# Nanobody contacts on a bacterial GIY-YIG nuclease family protein

A loop tyrosine stood out at this site on the target, a bacterial GIY-YIG nuclease family protein, because both CDR1 and CDR3 of the starting nanobody (VHH) closed around it. All structures and binding effects described here were computed, not measured, and may be mistaken.

Target sequence: MSDGVPDLKLDWERCEGEWSLLTTCDPPPYATGVYVIWEPLLFVRGRRAVCVGQGPIRARLAEHRRDERIGHHGTGSLLVTWAPCRPDARAGVVRFLAARYRPYENQSDPRADPVSVNLPL

Starting nanobody: EVQLVESGGGLVQPGGSLRLSCTTSTSLSSFYLMGWYRQAPGKQRELVASIKLDGSTFYADSMKGRFTISRDNARNTVFLEMNNLTTEDTAVYYCNAYIPISREIGEKYWGQGTQVTVSS

Predicted starting complex, target first:
């Protein structure tokens, strides 16, 4: 799974500069694709995936800001990366990222063959 | 392997109280995040409360003021104190825990659940 050329190369964005906070990230309204919400784990100098998702990025992030399943990880400290992604690949990318990062809040993998990508980290 | 065992559920009248326990097979210091979720028949599983390794807590809005999460590291146990129960609190309550494995990956574990029934 790990070492080949990815099936798809995405242009990962960090909303306005360095690490974009979930609370302030404001992607273009037309942006659609995939995203990862991260919690920084300062004690190991790492990040864990809270959620991997897809769809209209701005709308999805707004939903997550109001979602207690996301909020109990510390909404004010969560970070976002996202990338435009064509609709027919999104579910496969989410499945690939979920297998790689094991996000805490994803309940089940999408029904799709995995589509490997360059990693957002 | 890591096991989470819930106990303390049962039948209680409206306005009553219960204390749920989640006992773990490993030290609580291994778990970055532990919590309680619940699921009523026909509904999606929802967050009730969680507690991080540093002691910080979170409560879902509908539970604030009524429920308290705490932990006893010496007994490897996380508690959920539930007060002023109503029929809407009837559900199976699940303990959940998260262990970081690497800088980017962790494992999550679920207990089998304990039934709470609020009925007159």

Numbering runs sequentially along each chain and follows no antibody scheme. The tyrosine, target Tyr104, lay against binder Leu33, Tyr98 and Lys108 and formed a hydrogen bond with binder Asn96. The nanobody's framework and CDR2 covered the target helix bearing Glu68 and His72, while CDR3 reached target Arg45, Arg48, Arg100 and Arg102. Each round made its swaps on the current lead, initially the starting nanobody, and was judged against it.

## 1. Ser50Gln/Phe58Met

The Ser50Gln/Phe58Met variant showed greatly reduced predicted binding. In CDR2, Ser50 had hydrogen-bonded to target His72, and Phe58 had rested on target Glu68, Gly71 and His72. The variant could not be placed reliably. Glutamine may have crowded the histidine, or methionine may have covered the helix less well than a flat ring. The starting design remained the current lead.

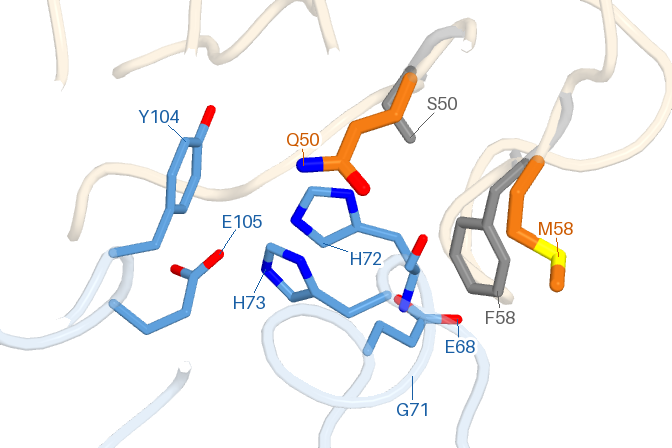
Ser50Gln/Phe58Met is laid onto the earlier pose near target Glu68, Gly71 and His72, with old side chains gray, new ones orange and target residues blue. The close-ups each come from a single predicted structure, whose polar contacts are dashed; the text goes by what most predictions agree on, which may be fewer bonds.

## 2. Leu53Ser/Phe58His

For Leu53Ser/Phe58His, predicted affinity was compromised. Binder Leu53, in CDR2, had made no consistent target contact, whereas Phe58 had covered the helix. No dependable complex emerged, but histidine's smaller, more polar ring may have suited that surface poorly. Neither swap was kept.

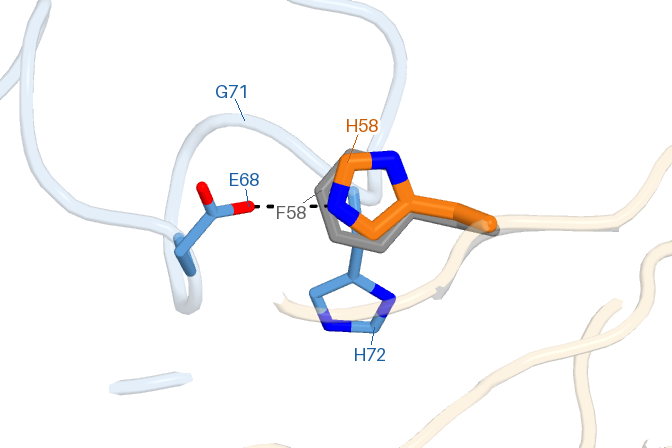
Phe58His is shown with target Glu68, Gly71 and His72.

## 3. Ser50Pro/Phe58Ser

The computed verdict on Ser50Pro/Phe58Ser was strongly destabilizing for binding. The new arrangement was uncertain, but proline lacks the hydroxyl that Ser50 had offered target His72 and could distort the binder's strand. A serine at binder position 58 would also leave much of the helix patch uncovered. The pair was dropped.

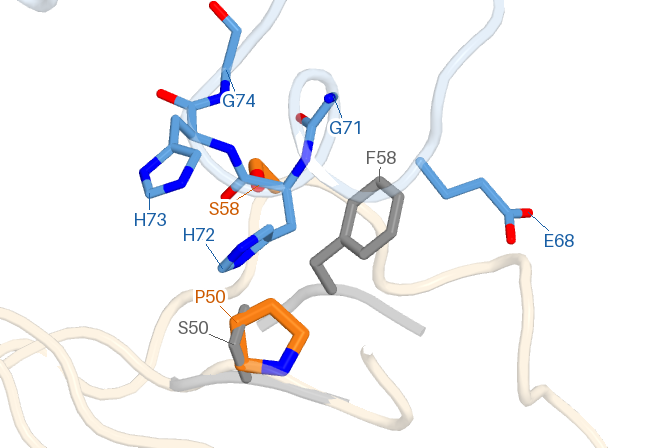
Ser50Pro/Phe58Ser is laid onto the earlier pose beside target Glu68, Gly71, His72 and His73.

## 4. Tyr32Arg/Glu104Asp

The Tyr32Arg/Glu104Asp variant was predicted to bind far worse. CDR1 Tyr32 had hydrogen-bonded to target Glu39 and nestled against target Leu41, Phe43 and Arg48. CDR3 Glu104 had formed a salt bridge with target Arg100. With no trustworthy structure, the reasons were conjectural: arginine might fit a partly hydrophobic patch badly, and the shorter aspartate might not reach its partner. The current lead stood.

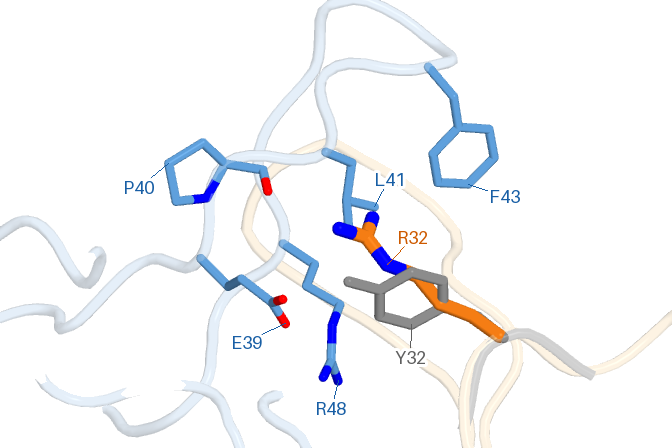
Tyr32Arg is laid onto the earlier pose among target Glu39, Leu41, Phe43 and Arg48.

## 5. Tyr98Arg/Glu104Ile

Tyr98Arg/Glu104Ile was flagged for a large predicted affinity loss. CDR3 Tyr98 had lain against target Arg48 and Tyr104. The variant had no clear binding mode and was discarded. Arginine would bring positive charge toward target Arg48, and isoleucine could not form the salt bridge with target Arg100, so either swap was a plausible cause.

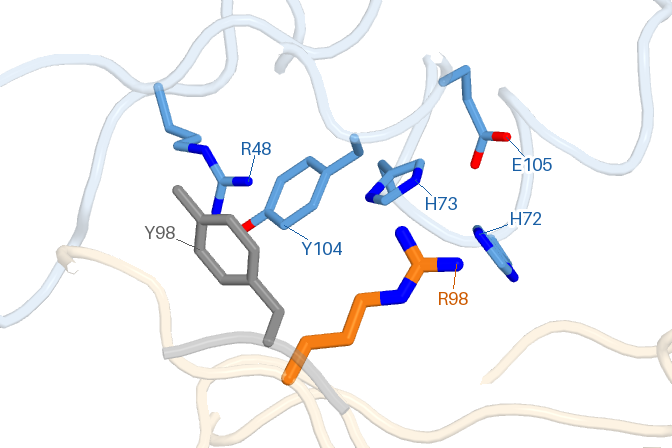
Tyr98Arg is shown with target Arg48, His72 and Tyr104.

## 6. Pro100Leu/Arg103Gln

The Pro100Leu/Arg103Gln variant showed greatly improved predicted binding. In CDR3, Pro100 had only grazed target Phe43, whereas leucine packed against both Leu41 and Phe43. Binder Arg103 had lain along target Arg45 and Gly46. Glutamine instead rested on target Val44 and hydrogen-bonded to its backbone, while keeping the main-chain bond to target Arg47. Among other shifts, binder Tyr37 moved a hydrogen bond from target Glu105 to Tyr104.

Better hydrophobic coverage and less positive charge beside the target's arginines could both have helped, though their shares could not be separated. This variant became the current lead.

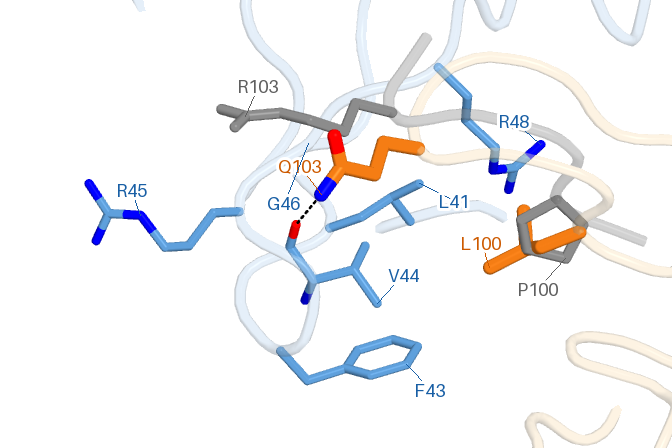
Pro100Leu/Arg103Gln is shown with target Leu41, Phe43, Val44 and Arg45.

## 7. Ser50Pro/Gly106Glu

For Ser50Pro/Gly106Glu, modelled affinity was severely compromised. Proline lost the hydrogen bond to target His72 and found no lasting replacement. CDR3 Gly106 had only brushed target Arg102, while the glutamate met target Leu41 and formed a salt bridge with Arg45. Those contacts belonged to a different binding orientation, so they were not simple additions to the existing interface. Both swaps were set aside.

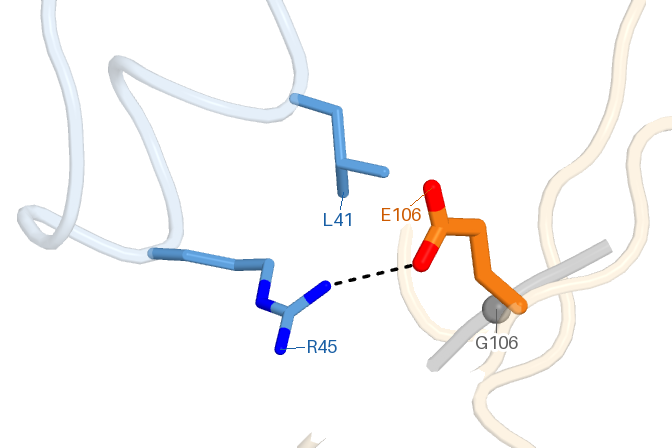
Gly106Glu is shown near target Leu41 and Arg45, with the old binder laid onto the new pose.

## 8. Tyr98Glu/Gln103Tyr

The computed verdict on Tyr98Glu/Gln103Tyr was destabilizing for binding. Binder Glu98 still touched target Arg48 and Tyr104, and a salt bridge replaced the tyrosine's hydrogen bond to Arg48. Binder Tyr103 kept the main-chain bond to target Arg47 and the contact with Val44, but lost the hydrogen bond to the Val44 backbone. The new charge pair may not have repaid the cost of losing a ring and stripping water from a carboxylate. The current lead was retained.

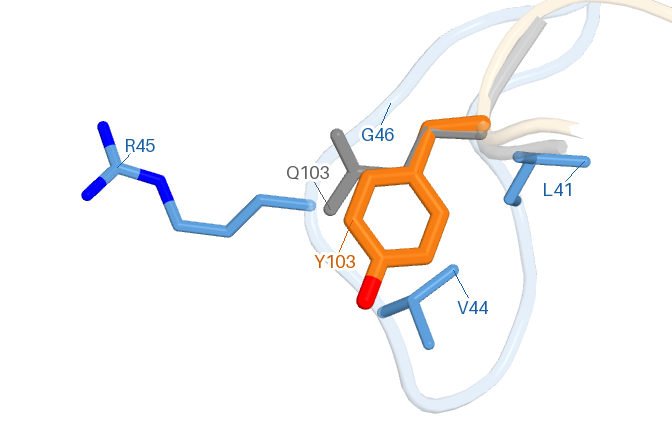
Gln103Tyr is shown with target Leu41, Val44, Arg45 and Gly46.

## 9. Leu33Phe/Ile105Glu

The Leu33Phe/Ile105Glu variant was expected to bind far worse. In CDR1, phenylalanine kept leucine's contact with target Tyr104 and also reached His72 and His73. In CDR3, glutamate gave up isoleucine's contact with target Tyr101 but formed a salt bridge with Arg102. Elsewhere, binder Gln103 let go of target Val44, and binder Tyr32 shifted from target Phe43 to Leu42. The added bulk or charge may have displaced neighboring loops, and the pair was not adopted.

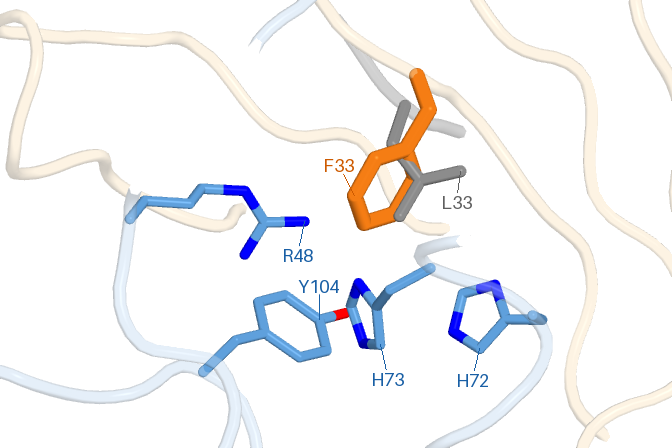
Leu33Phe is shown with target Arg48, His72, His73 and Tyr104.

## 10. Tyr98Asn/Ile105Gln

Tyr98Asn/Ile105Gln drew a flag for a steep loss of predicted affinity. Binder Tyr98 had spanned target Arg48 and Tyr104, and binder Ile105 had leaned on target Tyr101 and Arg102. The new contacts could not be assigned, but polar amides would probably supply less packing surface at both places. Neither swap went forward.

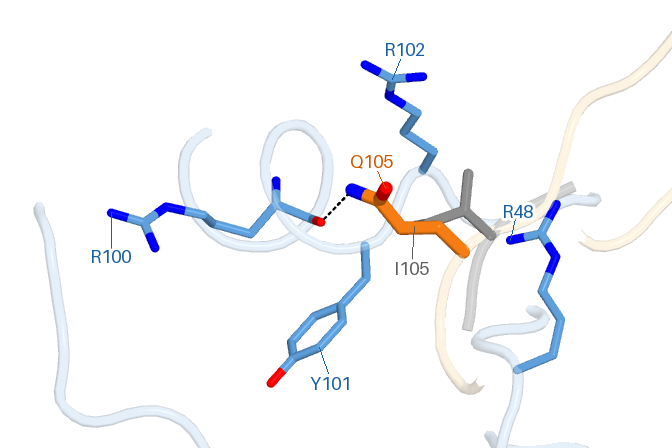
Ile105Gln is shown with target Arg48, Arg100, Tyr101 and Arg102.

## 11. Gln103Gly/Lys108Trp

The Gln103Gly/Lys108Trp variant showed much weaker computed binding. Glycine removed the side chain that had engaged target Val44 and may have loosened CDR3. Binder Lys108 had lain along target Tyr104 and hydrogen-bonded to its backbone, an arrangement that a bulky indole might not reproduce. No convincing complex was available to check either idea, and the current lead held.

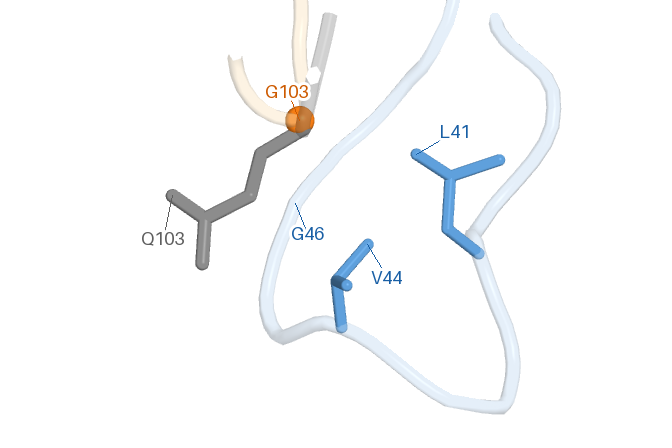
Gln103Gly is shown with target Leu41, Val44 and Gly46.

## 12. Tyr32Glu/Glu104Gln

For Tyr32Glu/Glu104Gln, predicted affinity was heavily compromised. Binder position 32 lost its hold on target Glu39, Leu41 and Phe43, perhaps because a carboxylate suits neither an acidic neighbor nor hydrophobic ones. Binder Gln104 touched target Leu121 but made only a hydrogen bond to Arg100 in place of the salt bridge. Binder Gln103 also lost its hydrogen bond to target Val44. The swaps were dropped.

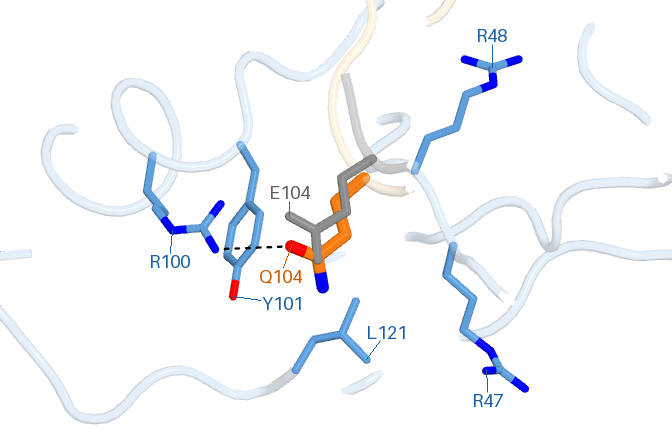
Glu104Gln is shown with target Arg100, Tyr101 and Leu121.

## 13. Tyr59His/Glu107Thr

The computed verdict on Tyr59His/Glu107Thr was stabilizing for binding. CDR2 position 59 only skimmed target Glu68, both before and after. In CDR3, threonine gave up Glu107's salt bridge with target Arg102 and scarcely reached it. These direct contacts did not explain the gain.

Farther away, binder Tyr32 and Lys52 settled against target Leu42, and Tyr32 hydrogen-bonded to its backbone. They lost packing on target Phe43 and His73, respectively, and binder Gln103 lost its hydrogen bond to target Val44. The benefit may therefore have been indirect. This variant became the current lead.

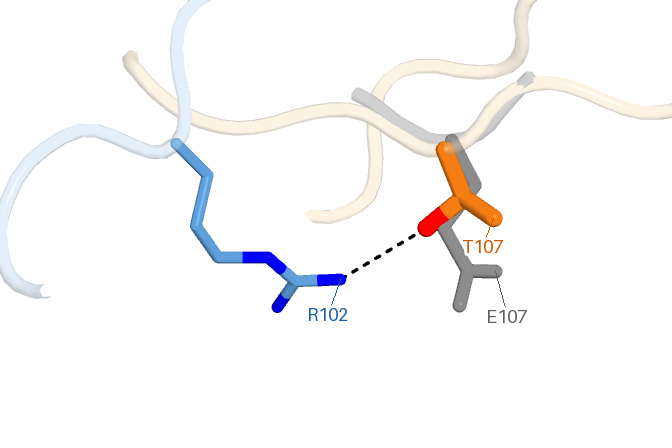
Glu107Thr is shown with target Arg102.

## 14. Leu100Thr/Gln103Glu

The Leu100Thr/Gln103Glu variant was predicted to bind far worse. Binder Leu100 had covered target Leu41, and binder Gln103 had paired through its backbone with target Arg47. The variant's placement was unresolved. Threonine may have offered too little hydrophobic surface, and an acid near the target's arginines evidently did not rescue the pair, which was discarded.

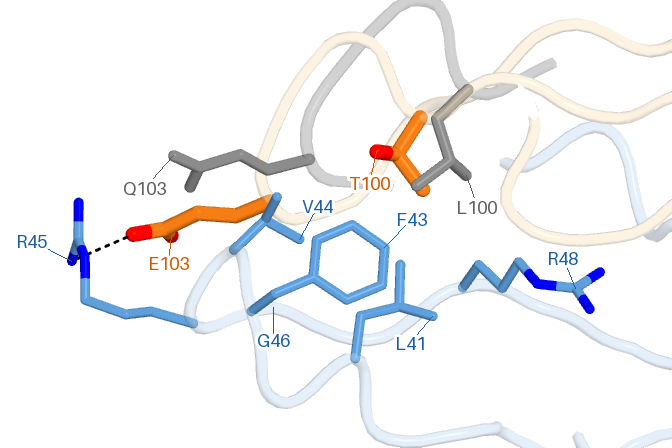
Leu100Thr/Gln103Glu is shown with target Leu41, Phe43, Val44 and Arg45.

## 15. Ile105Val/Gly106Ser

Ile105Val/Gly106Ser was flagged for a large drop in modelled affinity. Binder Ile105 had pressed against target Arg102, while Gly106 had no persistent partner. No reliable structure resulted from these modest changes. Valine may have fallen short, or the loop may have needed a backbone shape that glycine adopts more easily. The current lead was unchanged.

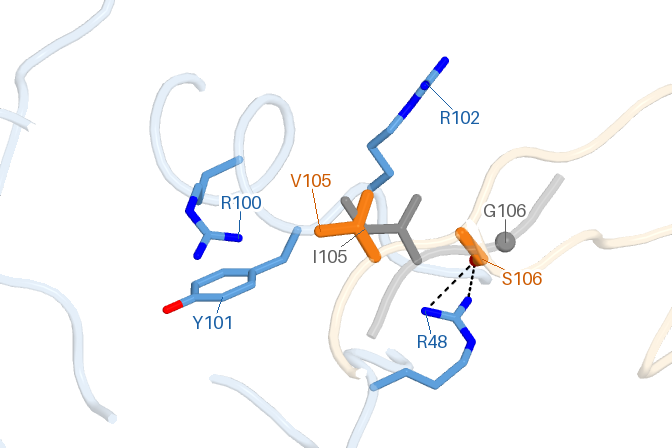
Ile105Val/Gly106Ser is shown with target Arg48, Arg100, Tyr101 and Arg102.

## 16. Lys52Tyr/Asn96Val

The Lys52Tyr/Asn96Val variant showed sharply reduced predicted binding. CDR2 Lys52 had formed a salt bridge with target Glu39, touched Leu42 and hydrogen-bonded to the His73 backbone. CDR3 Asn96 had hydrogen-bonded to target Tyr104. The new geometry was uncertain, but tyrosine lacks lysine's charge and valine's side chain cannot hydrogen-bond, so either loss could have mattered. Neither swap was kept.

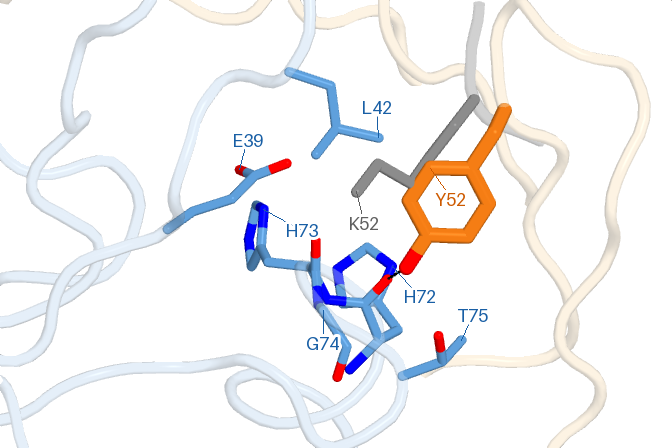
Lys52Tyr is shown with target Glu39, Leu42, His72 and His73.

## The resulting design

The best design carried Tyr59His/Pro100Leu/Arg103Gln/Glu107Thr and was predicted to bind far better than the starting nanobody.

Final sequence: EVQLVESGGGLVQPGGSLRLSCTTSTSLSSFYLMGWYRQAPGKQRELVASIKLDGSTFHADSMKGRFTISRDNARNTVFLEMNNLTTEDTAVYYCNAYILISQEIGTKYWGQGTQVTVSS

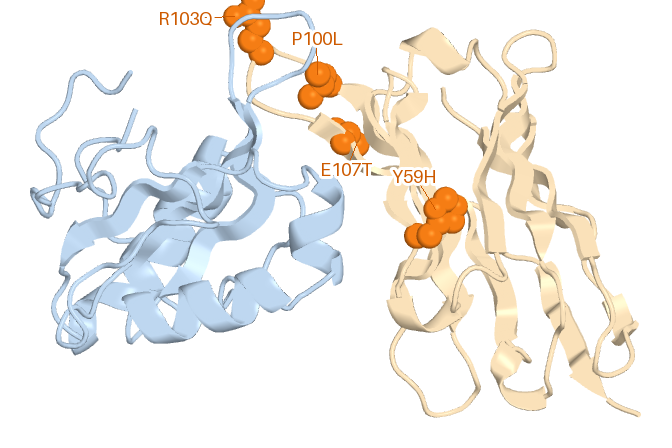
The whole final complex is shown with the target pale blue, the binder pale orange and the side chains that differ from the start as orange spheres.

## What this target wanted from a binder

Because the swaps came in pairs, preferences at single positions remained inferences. The predictions favored keeping the binder's aromatic contacts: Tyr32 against target Glu39 and the adjoining hydrophobic loop, Phe58 on the helix, and Tyr98 against target Arg48 and Tyr104. They also favored its polar pairings, namely a small Ser50 at target His72, a positive Lys52 at target Glu39, Asn96 and Lys108 at target Tyr104, and an acidic Glu104 at target Arg100.

Elsewhere in CDR3, the predictions favored a hydrophobic leucine at 100 together with a neutral glutamine at 103, whose backbone paired with target Arg47. Binder Ile105 and Gly106 were best left alone, while His59 and Thr107 were favored as a pair at the rim.

The changes to avoid were proline or glutamine at binder position 50, charged or small polar replacements for the aromatic contacts, and trading packing for charge. Although the site was rich in arginine, every variant that gained a salt bridge through a new glutamate was predicted to bind worse.